# Designing an Antibody Fv against a Bacillales GNAT-Family Acetyltransferase

Target, a GNAT-family acetyltransferase from Bacillales: MITINQVTDPQEIELLFEAYRAFYDQVPTEAARQFLHDRITQGESVALVMKDSGMPIGFVQLYPVFSSLQCQKAFILNDMYMTAAYRNKGLGEQLLQEVFRFAKAQGACYVTLETMPTNAPAKALYKKVGMVADMMQHYTKTL

Starting Fv, heavy chain (H:) and light chain (L:), each numbered sequentially: VH: QVQLQESGPGLVAPSQSLSITCTVSGFSLTKHIVNWVRQPPGKGLEWLGMISSQGTTFYNSALKSRLSISKDNSKSQVFLKMNSLHTDDTARYYCARVRRQSFDYWGQGTTLTVSS VL: DIVLTQSPASLSASVGETVTITCRASGNLIGELAWYQQKQGKSPQLLVYSVSDLADGVPSRFSGSGSGTQYSLKINSLQPEDFGSYYCQHEELGKYTFGGGTKLEIK

Structure prediction before any mutation:
Amino acid sequence: MITINQVTDPQEIELLFEAYRAFYDQVPTEAARQFLHDRITQGESVALVMKDSGMPIGFVQLYPVFSSLQCQKAFILNDMYMTAAYRNKGLGEQLLQEVFRFAKAQGACYVTLETMPTNAPAKALYKKVGMVADMMQHYTKTL
Amino acid sequence: QVQLQESGPGLVAPSQSLSITCTVSGFSLTKHIVNWVRQPPGKGLEWLGMISSQGTTFYNSALKSRLSISKDNSKSQVFLKMNSLHTDDTARYYCARVRRQSFDYWGQGTTLTVSS
Amino acid sequence: DIVLTQSPASLSASVGETVTITCRASGNLIGELAWYQQKQGKSPQLLVYSVSDLADGVPSRFSGSGSGTQYSLKINSLQPEDFGSYYCQHEELGKYTFGGGTKLEIK
């Protein structure tokens, strides 16, 4: 039985979060554990966990932002991870649809994310759920 | 071309220390995790430990008190040190690169024999 | 800590047969599971990552599957070059673990 719920206890997703980071060649650290804890408990992020019969199989983490032009809340979908055994089964789509429903219920005017231009599977999924690629350039200054 | 190559002493007496060097090419140690794995003759693979791109180390809990992993990014070298050797430490020692939580490139391995 | 138990420990099969090697985890796995092939006298080589994705250059006769605590490597239409040992591997919280291995002998 598939369920998707908001995370209130960061421990629910600690293993998923570290698996997500490990997918990008990061290692567990106390700083990473504390980062996840602080974002959730201080209300700086919203996380949803997908479970199969109580077993955590995927999560998303949203960062609240604001549109000054719409004068409304929005979300950045910053993290999304599905365990390998559950990929390519329509569950990513189901998780994204729940993100949109949750974000709309929270009064958000949009959900945005970044993906590498070469990530064709992710781009196909995002288009399937109604997301549209935009024309914005991103500039970064390392400090 | 990604390559890893182990070099070590070959034969060491019990109670002595082991030092093995993994020299890498085709990738940067500042961007990749390297692991050490050993294989006793006729037996399976045993993970020893790892060093992250930032220098953080993790070790096999059973061996942690005797292991030390370090690296020199500028020389593209990773070092394995093991103290208080036993004959049970006789094995082929490999270094391997991590990608997506698995080992995509392995060295050829170097054999250590611990014998009096 | 997660323990991986492979079965069988060894098997013999003829060229052209299909074999399945299993890897059972002591608890539900979060993240990734990989399979390696090791030919006698050689280093291990990655065959499968992320449970079911073939590494570059690996023939399509290999396939990985599984979820939860049960994972399998299937080899269709065995070839002489498939002789060797096979290992599963998982990573969790910075620590890596291998299954005990399966030795495949071709008759």

Every structure and every verdict on binding here is computed, not measured at the bench.

## CDR-H2 and the facing light-chain loops

Trial 1 edits H:Thr56 in CDR-H2, threonine 56 to valine. Predicted binding is unchanged, and the starting design remains the running best. The threonine packs against the target's loop residue Val27, and so does the valine. The two side chains are close in size, which probably explains why swapping a hydroxyl for a methyl matters little here.

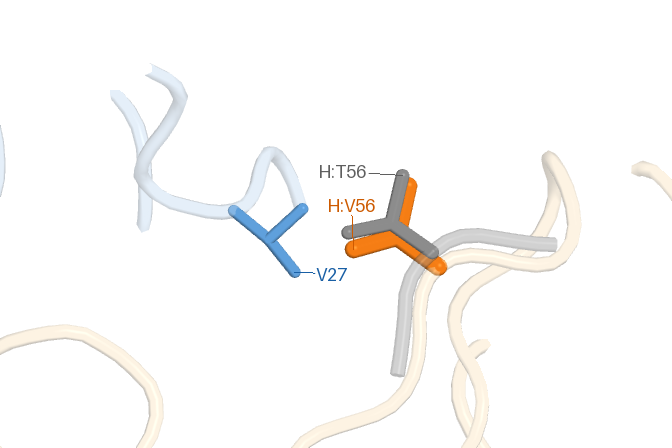
Close-up of threonine 56 to valine on the heavy chain, with the old side chain in gray, the new one in orange and the target's Val27 in blue. In every panel, a dashed line is a polar contact in that particular model; some don't hold up in repeat predictions, and the text doesn't count them.

Trial 2 pairs H:Ser52 in CDR-H2, serine 52 to isoleucine, with L:Glu32 in CDR-L1, glutamate 32 to arginine. Together they are predicted to destabilize the complex strongly, so the starting design stays. Beforehand, H:Ser52 packs on target Val27, while L:Glu32 hydrogen-bonds to target Tyr81 and forms a salt bridge with target Arg87. The model finds no trustworthy placement for the variant, so its new contacts cannot be read. A likely cost is that arginine sets positive charge against positive charge at Arg87, though the isoleucine may share the blame.

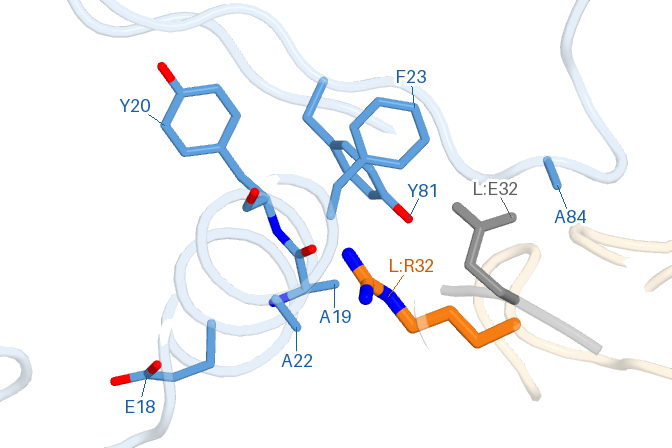
Close-up of glutamate 32 to arginine on the light chain, the variant laid onto the earlier design's pose, near target residues Glu18, Phe23 and Tyr81.

Trial 3 combines H:Ser52, serine 52 to alanine, with L:Leu93 in CDR-L3, leucine 93 to isoleucine. The pair is computed to be unfavorable, and the running best is still the starting design. Alanine keeps the packing on target Val27. Isoleucine keeps only Leu15 of the three target residues that leucine packs against, giving up Glu18 and Pro28, while L:Glu32 newly packs on target Phe23. The lost packing may explain the drop, but the edits are not tested apart.

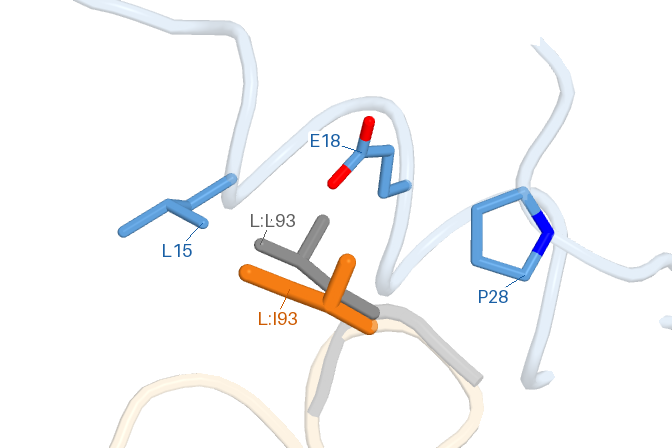
Close-up of leucine 93 to isoleucine on the light chain, with target residues Leu15, Glu18 and Pro28.

## CDR-H3 and CDR-L1

Trial 4 joins H:Val98 in CDR-H3, valine 98 to tyrosine, to L:Ile30 in CDR-L1, isoleucine 30 to asparagine. Predicted binding is greatly reduced, and the starting design is kept. H:Val98 makes only marginal contact with target Asp25, whereas L:Ile30 packs on target Leu15, Leu16 and Thr83. The variant's pose is too uncertain to interpret. Placing a polar asparagine beside two leucines is a plausible cause, with the tyrosine's part unknown.

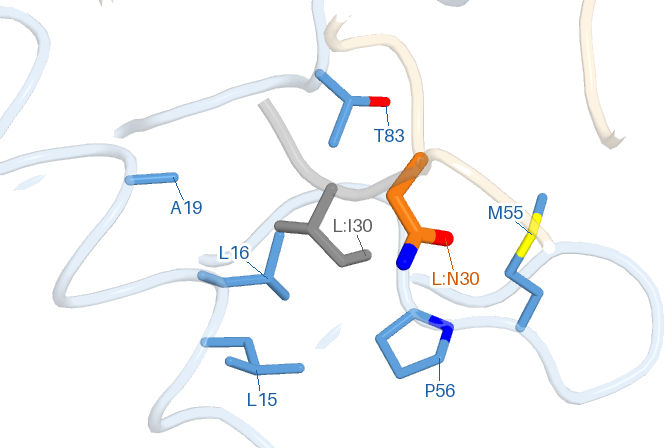
Close-up of isoleucine 30 to asparagine on the light chain, the variant laid onto the earlier design's pose, near target residues Leu15, Leu16 and Thr83.

Trial 5 edits H:Ser102 in CDR-H3, serine 102 to arginine. The edit is predicted to stabilize the complex, and the design carrying H:Arg102 becomes the running best. Neither serine nor arginine holds a lasting contact with the target, and L:Glu32 even loses its hydrogen bond to target Tyr81. The contacts therefore leave this gain unexplained.

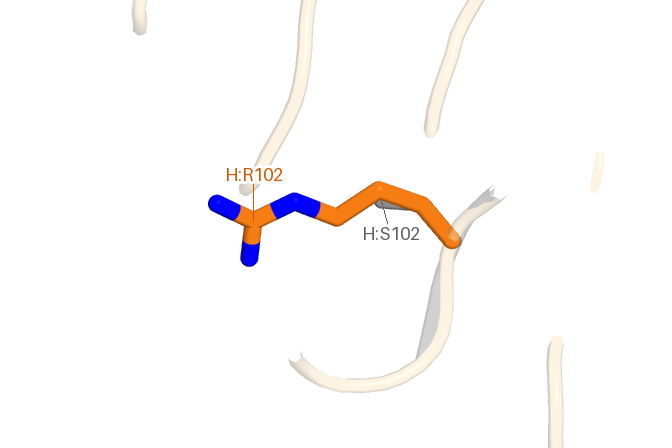
Close-up of serine 102 to arginine on the heavy chain, where no target residue is close enough to be drawn.

Trial 6 edits H:Arg100 in CDR-H3, arginine 100 to phenylalanine. Predicted binding is reduced, so H:Arg100 is retained. Both residues pack on target Phe23, and both make a backbone hydrogen bond to target Asp25. Neighboring H:Arg99 even gains a salt bridge with Asp25. The listed contacts do not account for the loss; removing a positive charge close to an acidic residue is one possible reason.

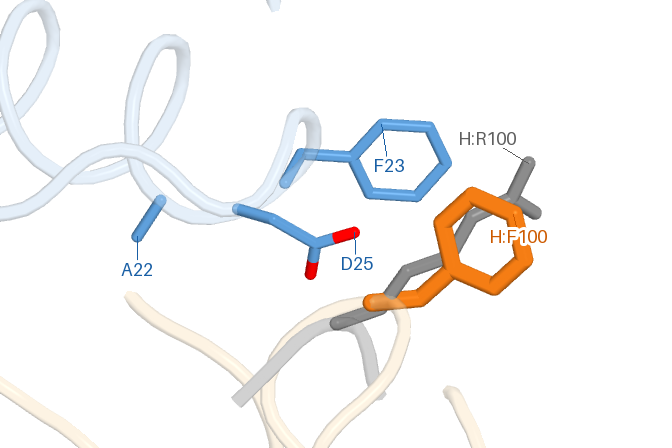
Close-up of arginine 100 to phenylalanine on the heavy chain, with target residues Ala22, Phe23 and Asp25.

Trial 7 changes L:Ile30, isoleucine 30 to phenylalanine, along with L:Gly94 in CDR-L3, glycine 94 to leucine. The combination is computed to be highly unfavorable, and the running best does not change. L:Phe30 gives up the isoleucine's packing and keeps only a backbone-to-backbone hydrogen bond with target Ala85. L:Leu94 packs on target Ala22, Asp25, Gln26 and Val27, where glycine only grazes Pro28. The whole pose moves, and H:Met50, L:Asn28 and L:Val51 lose their packing on target Val27, Met55 and Ala84. Extra bulk at one or both positions probably forces the shift.

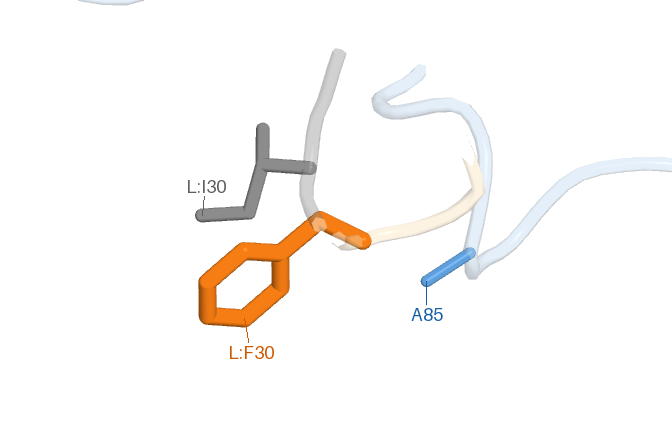
Close-up of isoleucine 30 to phenylalanine on the light chain, the old binder laid onto the new pose, with target Ala85.

## Where CDR-H3 meets CDR-L3

Trial 8 pairs H:Gln101 in CDR-H3, glutamine 101 to methionine, with L:Glu91 in CDR-L3, glutamate 91 to tyrosine. Predicted binding is improved, and both edits enter the running best. H:Met101 keeps the glutamine's packing on target Ala22 and adds Phe23. L:Glu91 has only slight contact with Ala22; L:Tyr91 packs on Ala22 and Glu18 and hydrogen-bonds to Glu18. L:Leu93 gains a backbone hydrogen bond to Glu18, while H:Met50 loses its packing on Val27. Removing a negative charge near acidic Glu18 may help, but the shares of the two edits cannot be separated.

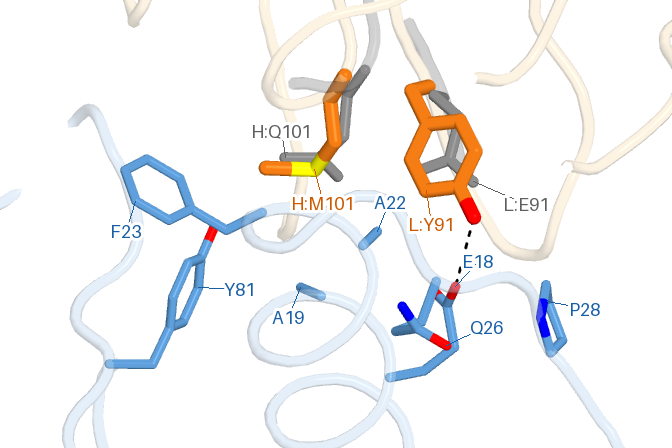
Close-up of glutamine 101 to methionine on the heavy chain and glutamate 91 to tyrosine on the light chain, with target residues Glu18, Ala22 and Phe23.

Trial 9 edits L:Glu92 in CDR-L3, glutamate 92 to tyrosine. The edit is predicted to destabilize the complex, and L:Glu92 stays. The glutamate has no lasting target contact, while the tyrosine packs on target Leu15. In exchange, neighboring L:Leu93 loses its backbone hydrogen bond to Glu18, a loss that may outweigh the new packing.

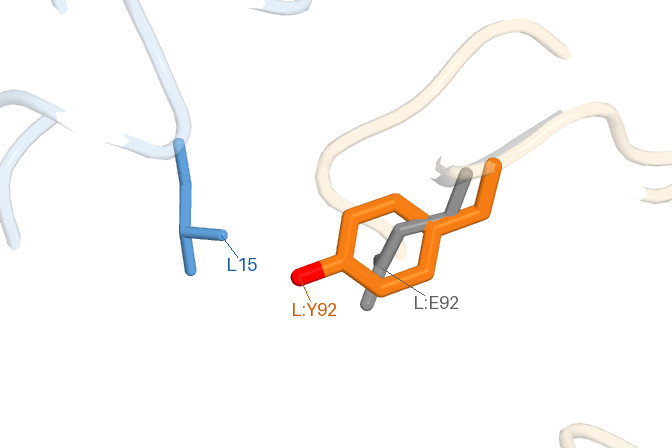
Close-up of glutamate 92 to tyrosine on the light chain, with target Leu15.

## CDR-H1, CDR-H2 and the light-chain contacts

Trial 10 edits H:Ile33 in CDR-H1, isoleucine 33 to leucine. It leaves predicted binding unchanged, and the running best keeps isoleucine. Either residue packs on target Asp25, as might be expected of two hydrophobic side chains of equal size.

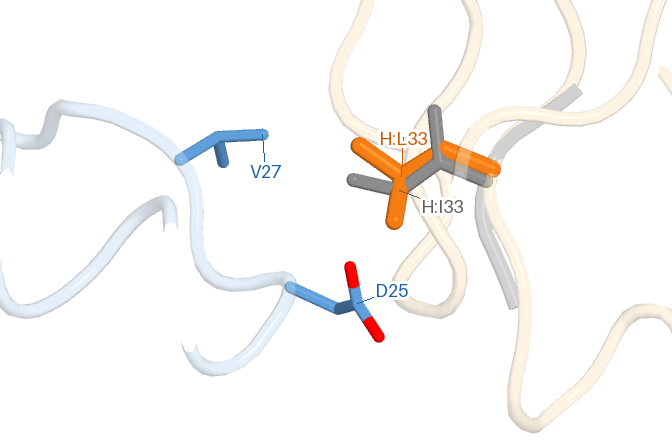
Close-up of isoleucine 33 to leucine on the heavy chain, with target residues Asp25 and Val27.

Trial 11 combines L:Leu29 in CDR-L1, leucine 29 to threonine, with L:Tyr91, tyrosine 91 to methionine. Predicted binding is reduced, and neither edit is carried forward. L:Leu29 loses a faint contact with target Thr83. L:Met91 retains only a light touch on Ala22, without the tyrosine's packing on Glu18 or its hydrogen bond there. L:Leu93 loses its backbone bond to Glu18, L:Ser50 its hydrogen bond to Arg87, and L:Val51 its packing on Ala84. L:Glu32 regains its links to Tyr81 and Arg87, and H:Met50 its packing on Val27, yet the total still falls. Methionine's lack of a hydroxyl is a likely factor.

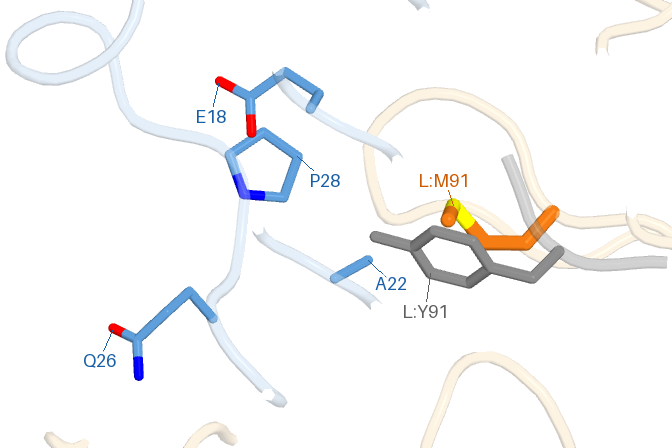
Close-up of tyrosine 91 to methionine on the light chain, with target residues Glu18, Ala22, Gln26 and Pro28.

Trial 12 pairs H:Met50 in CDR-H2, methionine 50 to phenylalanine, with L:Tyr91, tyrosine 91 to histidine. The pair is computed to be unfavorable, and the running best stands. H:Phe50 packs on target Val27, which the methionine only skims. L:His91, however, keeps little beyond a light touch on Ala22, and the bonds from L:Tyr91 and L:Leu93 to Glu18 both vanish. Losing that anchor may cost more than the new packing returns.

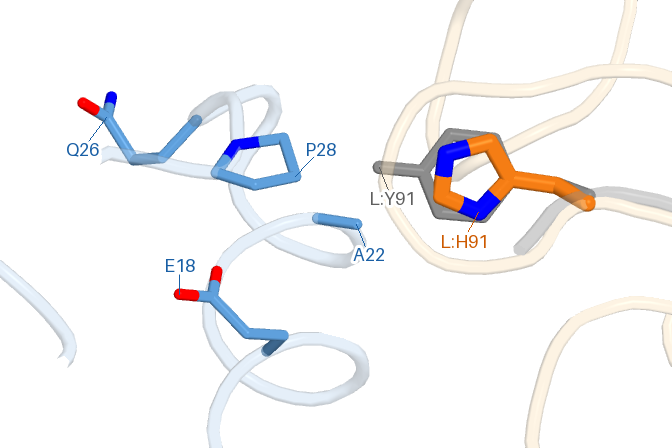
Close-up of tyrosine 91 to histidine on the light chain, with target residues Glu18, Ala22, Gln26 and Pro28.

Trial 13 joins H:Met101, methionine 101 to tyrosine, to L:Gly94, glycine 94 to phenylalanine. The two are predicted to destabilize the complex severely, and the running best is unchanged. H:Met101 packs on target Ala22 and Phe23; L:Gly94 lies at the fringe of Glu18 and Pro28. No dependable pose emerges for the variant. Two larger aromatic side chains may simply be too bulky here, though which does the harm is unclear.

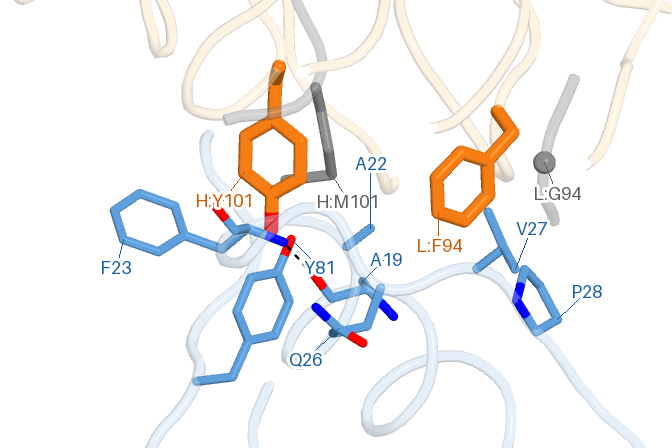
Close-up of methionine 101 to tyrosine on the heavy chain and glycine 94 to phenylalanine on the light chain, with target residues Ala22, Phe23 and Pro28.

Trial 14 changes H:Phe58 in CDR-H2, phenylalanine 58 to tyrosine, and L:Ser50 in CDR-L2, serine 50 to threonine. Predicted binding is reduced, so both original residues remain. H:Tyr58 keeps the packing on target Val27 and Pro28 and adds a hydrogen bond to Pro28's backbone. L:Thr50 packs on Ala84 but loses the serine's hydrogen bond to Arg87. H:Met50 and L:Leu93 gain packing on Val27 and Pro28, respectively, but L:Tyr91 and L:Leu93 lose their bonds to Glu18. The lost polar contacts plausibly outweigh the gains.

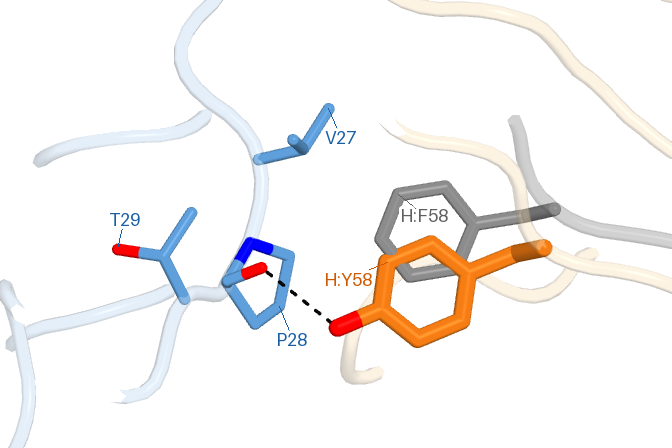
Close-up of phenylalanine 58 to tyrosine on the heavy chain, with target residues Val27, Pro28 and Thr29.

## CDR-H1, CDR-L1 and the base of CDR-H3

Trial 15 combines H:His32 in CDR-H1, histidine 32 to asparagine, with L:Asn28 in CDR-L1, asparagine 28 to tyrosine. The pair is computed to be favorable, and both edits join the running best. Position H:32 has no lasting target contact before or after. At L:28, asparagine and tyrosine both pack on target Met55, a strand residue. The larger aromatic ring may cover the methionine better, but the contacts alone do not show it, and the edits are not separated.

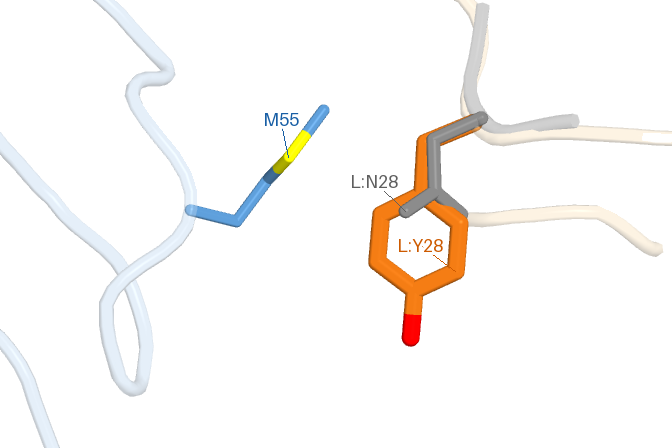
Close-up of asparagine 28 to tyrosine on the light chain, with target Met55.

Trial 16 changes two neighbors in CDR-H3, H:Arg99, arginine 99 to glutamate, and H:Arg100, arginine 100 to lysine. Predicted binding is reduced, and both arginines stay. H:Glu99, like the arginine before it, barely reaches target Asp25, and H:Lys100 keeps the packing on Phe23 and the backbone bond to Asp25. Elsewhere, L:Tyr91 loses its hydrogen bond and packing at Glu18, and L:Ile30 its backbone bond to Tyr81, while L:Leu93 gains packing on Pro28. Negative charge brought near Asp25 is a plausible cause.

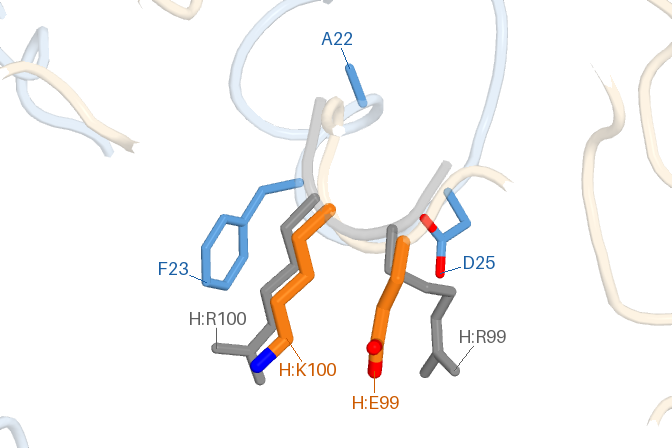
Close-up of arginine 99 to glutamate and arginine 100 to lysine on the heavy chain, with target residues Ala22, Phe23 and Asp25.

## The complete interface

The overall best is the design from trial 15, carrying H:Asn32, H:Met101, H:Arg102, L:Tyr28 and L:Tyr91. Its predicted binding is far better than the starting design's, and its modelled interface is confident.

Final design, heavy and light chains: VH: QVQLQESGPGLVAPSQSLSITCTVSGFSLTKNIVNWVRQPPGKGLEWLGMISSQGTTFYNSALKSRLSISKDNSKSQVFLKMNSLHTDDTARYYCARVRRMRFDYWGQGTTLTVSS VL: DIVLTQSPASLSASVGETVTITCRASGYLIGELAWYQQKQGKSPQLLVYSVSDLADGVPSRFSGSGSGTQYSLKINSLQPEDFGSYYCQHYELGKYTFGGGTKLEIK

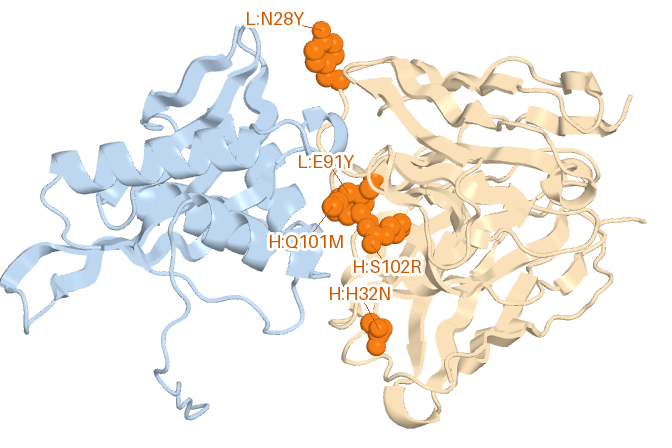
The whole final complex, with the target in pale blue, the binder in pale orange and the side chains that differ from the start as orange spheres.

## What this target wants from a binder

The predictions favor a light chain anchored on Glu18. L:Tyr91 both packs and hydrogen-bonds there, and each trial that loses this bond is predicted to bind less well, although other changes always accompany the loss. L:Leu93 adds packing and a backbone bond to Glu18, so edits beside it need care, as L:Glu92 shows.

At L:30, a mid-sized hydrophobic side chain suits Leu15, Leu16 and Thr83; polar asparagine and bulky phenylalanine both fare far worse, each alongside another edit. Glycine looks preferable at L:94, where leucine and phenylalanine coincide with large losses, again in pairs. L:Ser50 offers a hydrogen bond to Arg87, and an added positive charge nearby, as at L:32, is best avoided.

On the heavy chain, Val27 and Pro28 call for modest packing from CDR-H2. Valine serves as well as threonine at H:56, while phenylalanine at H:58 is a sound default, since tyrosine was tried only with a second edit. H:33 accepts isoleucine or leucine. Methionine at H:101 suits Ala22 and Phe23, and arginine at H:100 is favored over phenylalanine, with lysine's case clouded by its partner. Arginine at H:102 is predicted to help for reasons the contacts do not reveal.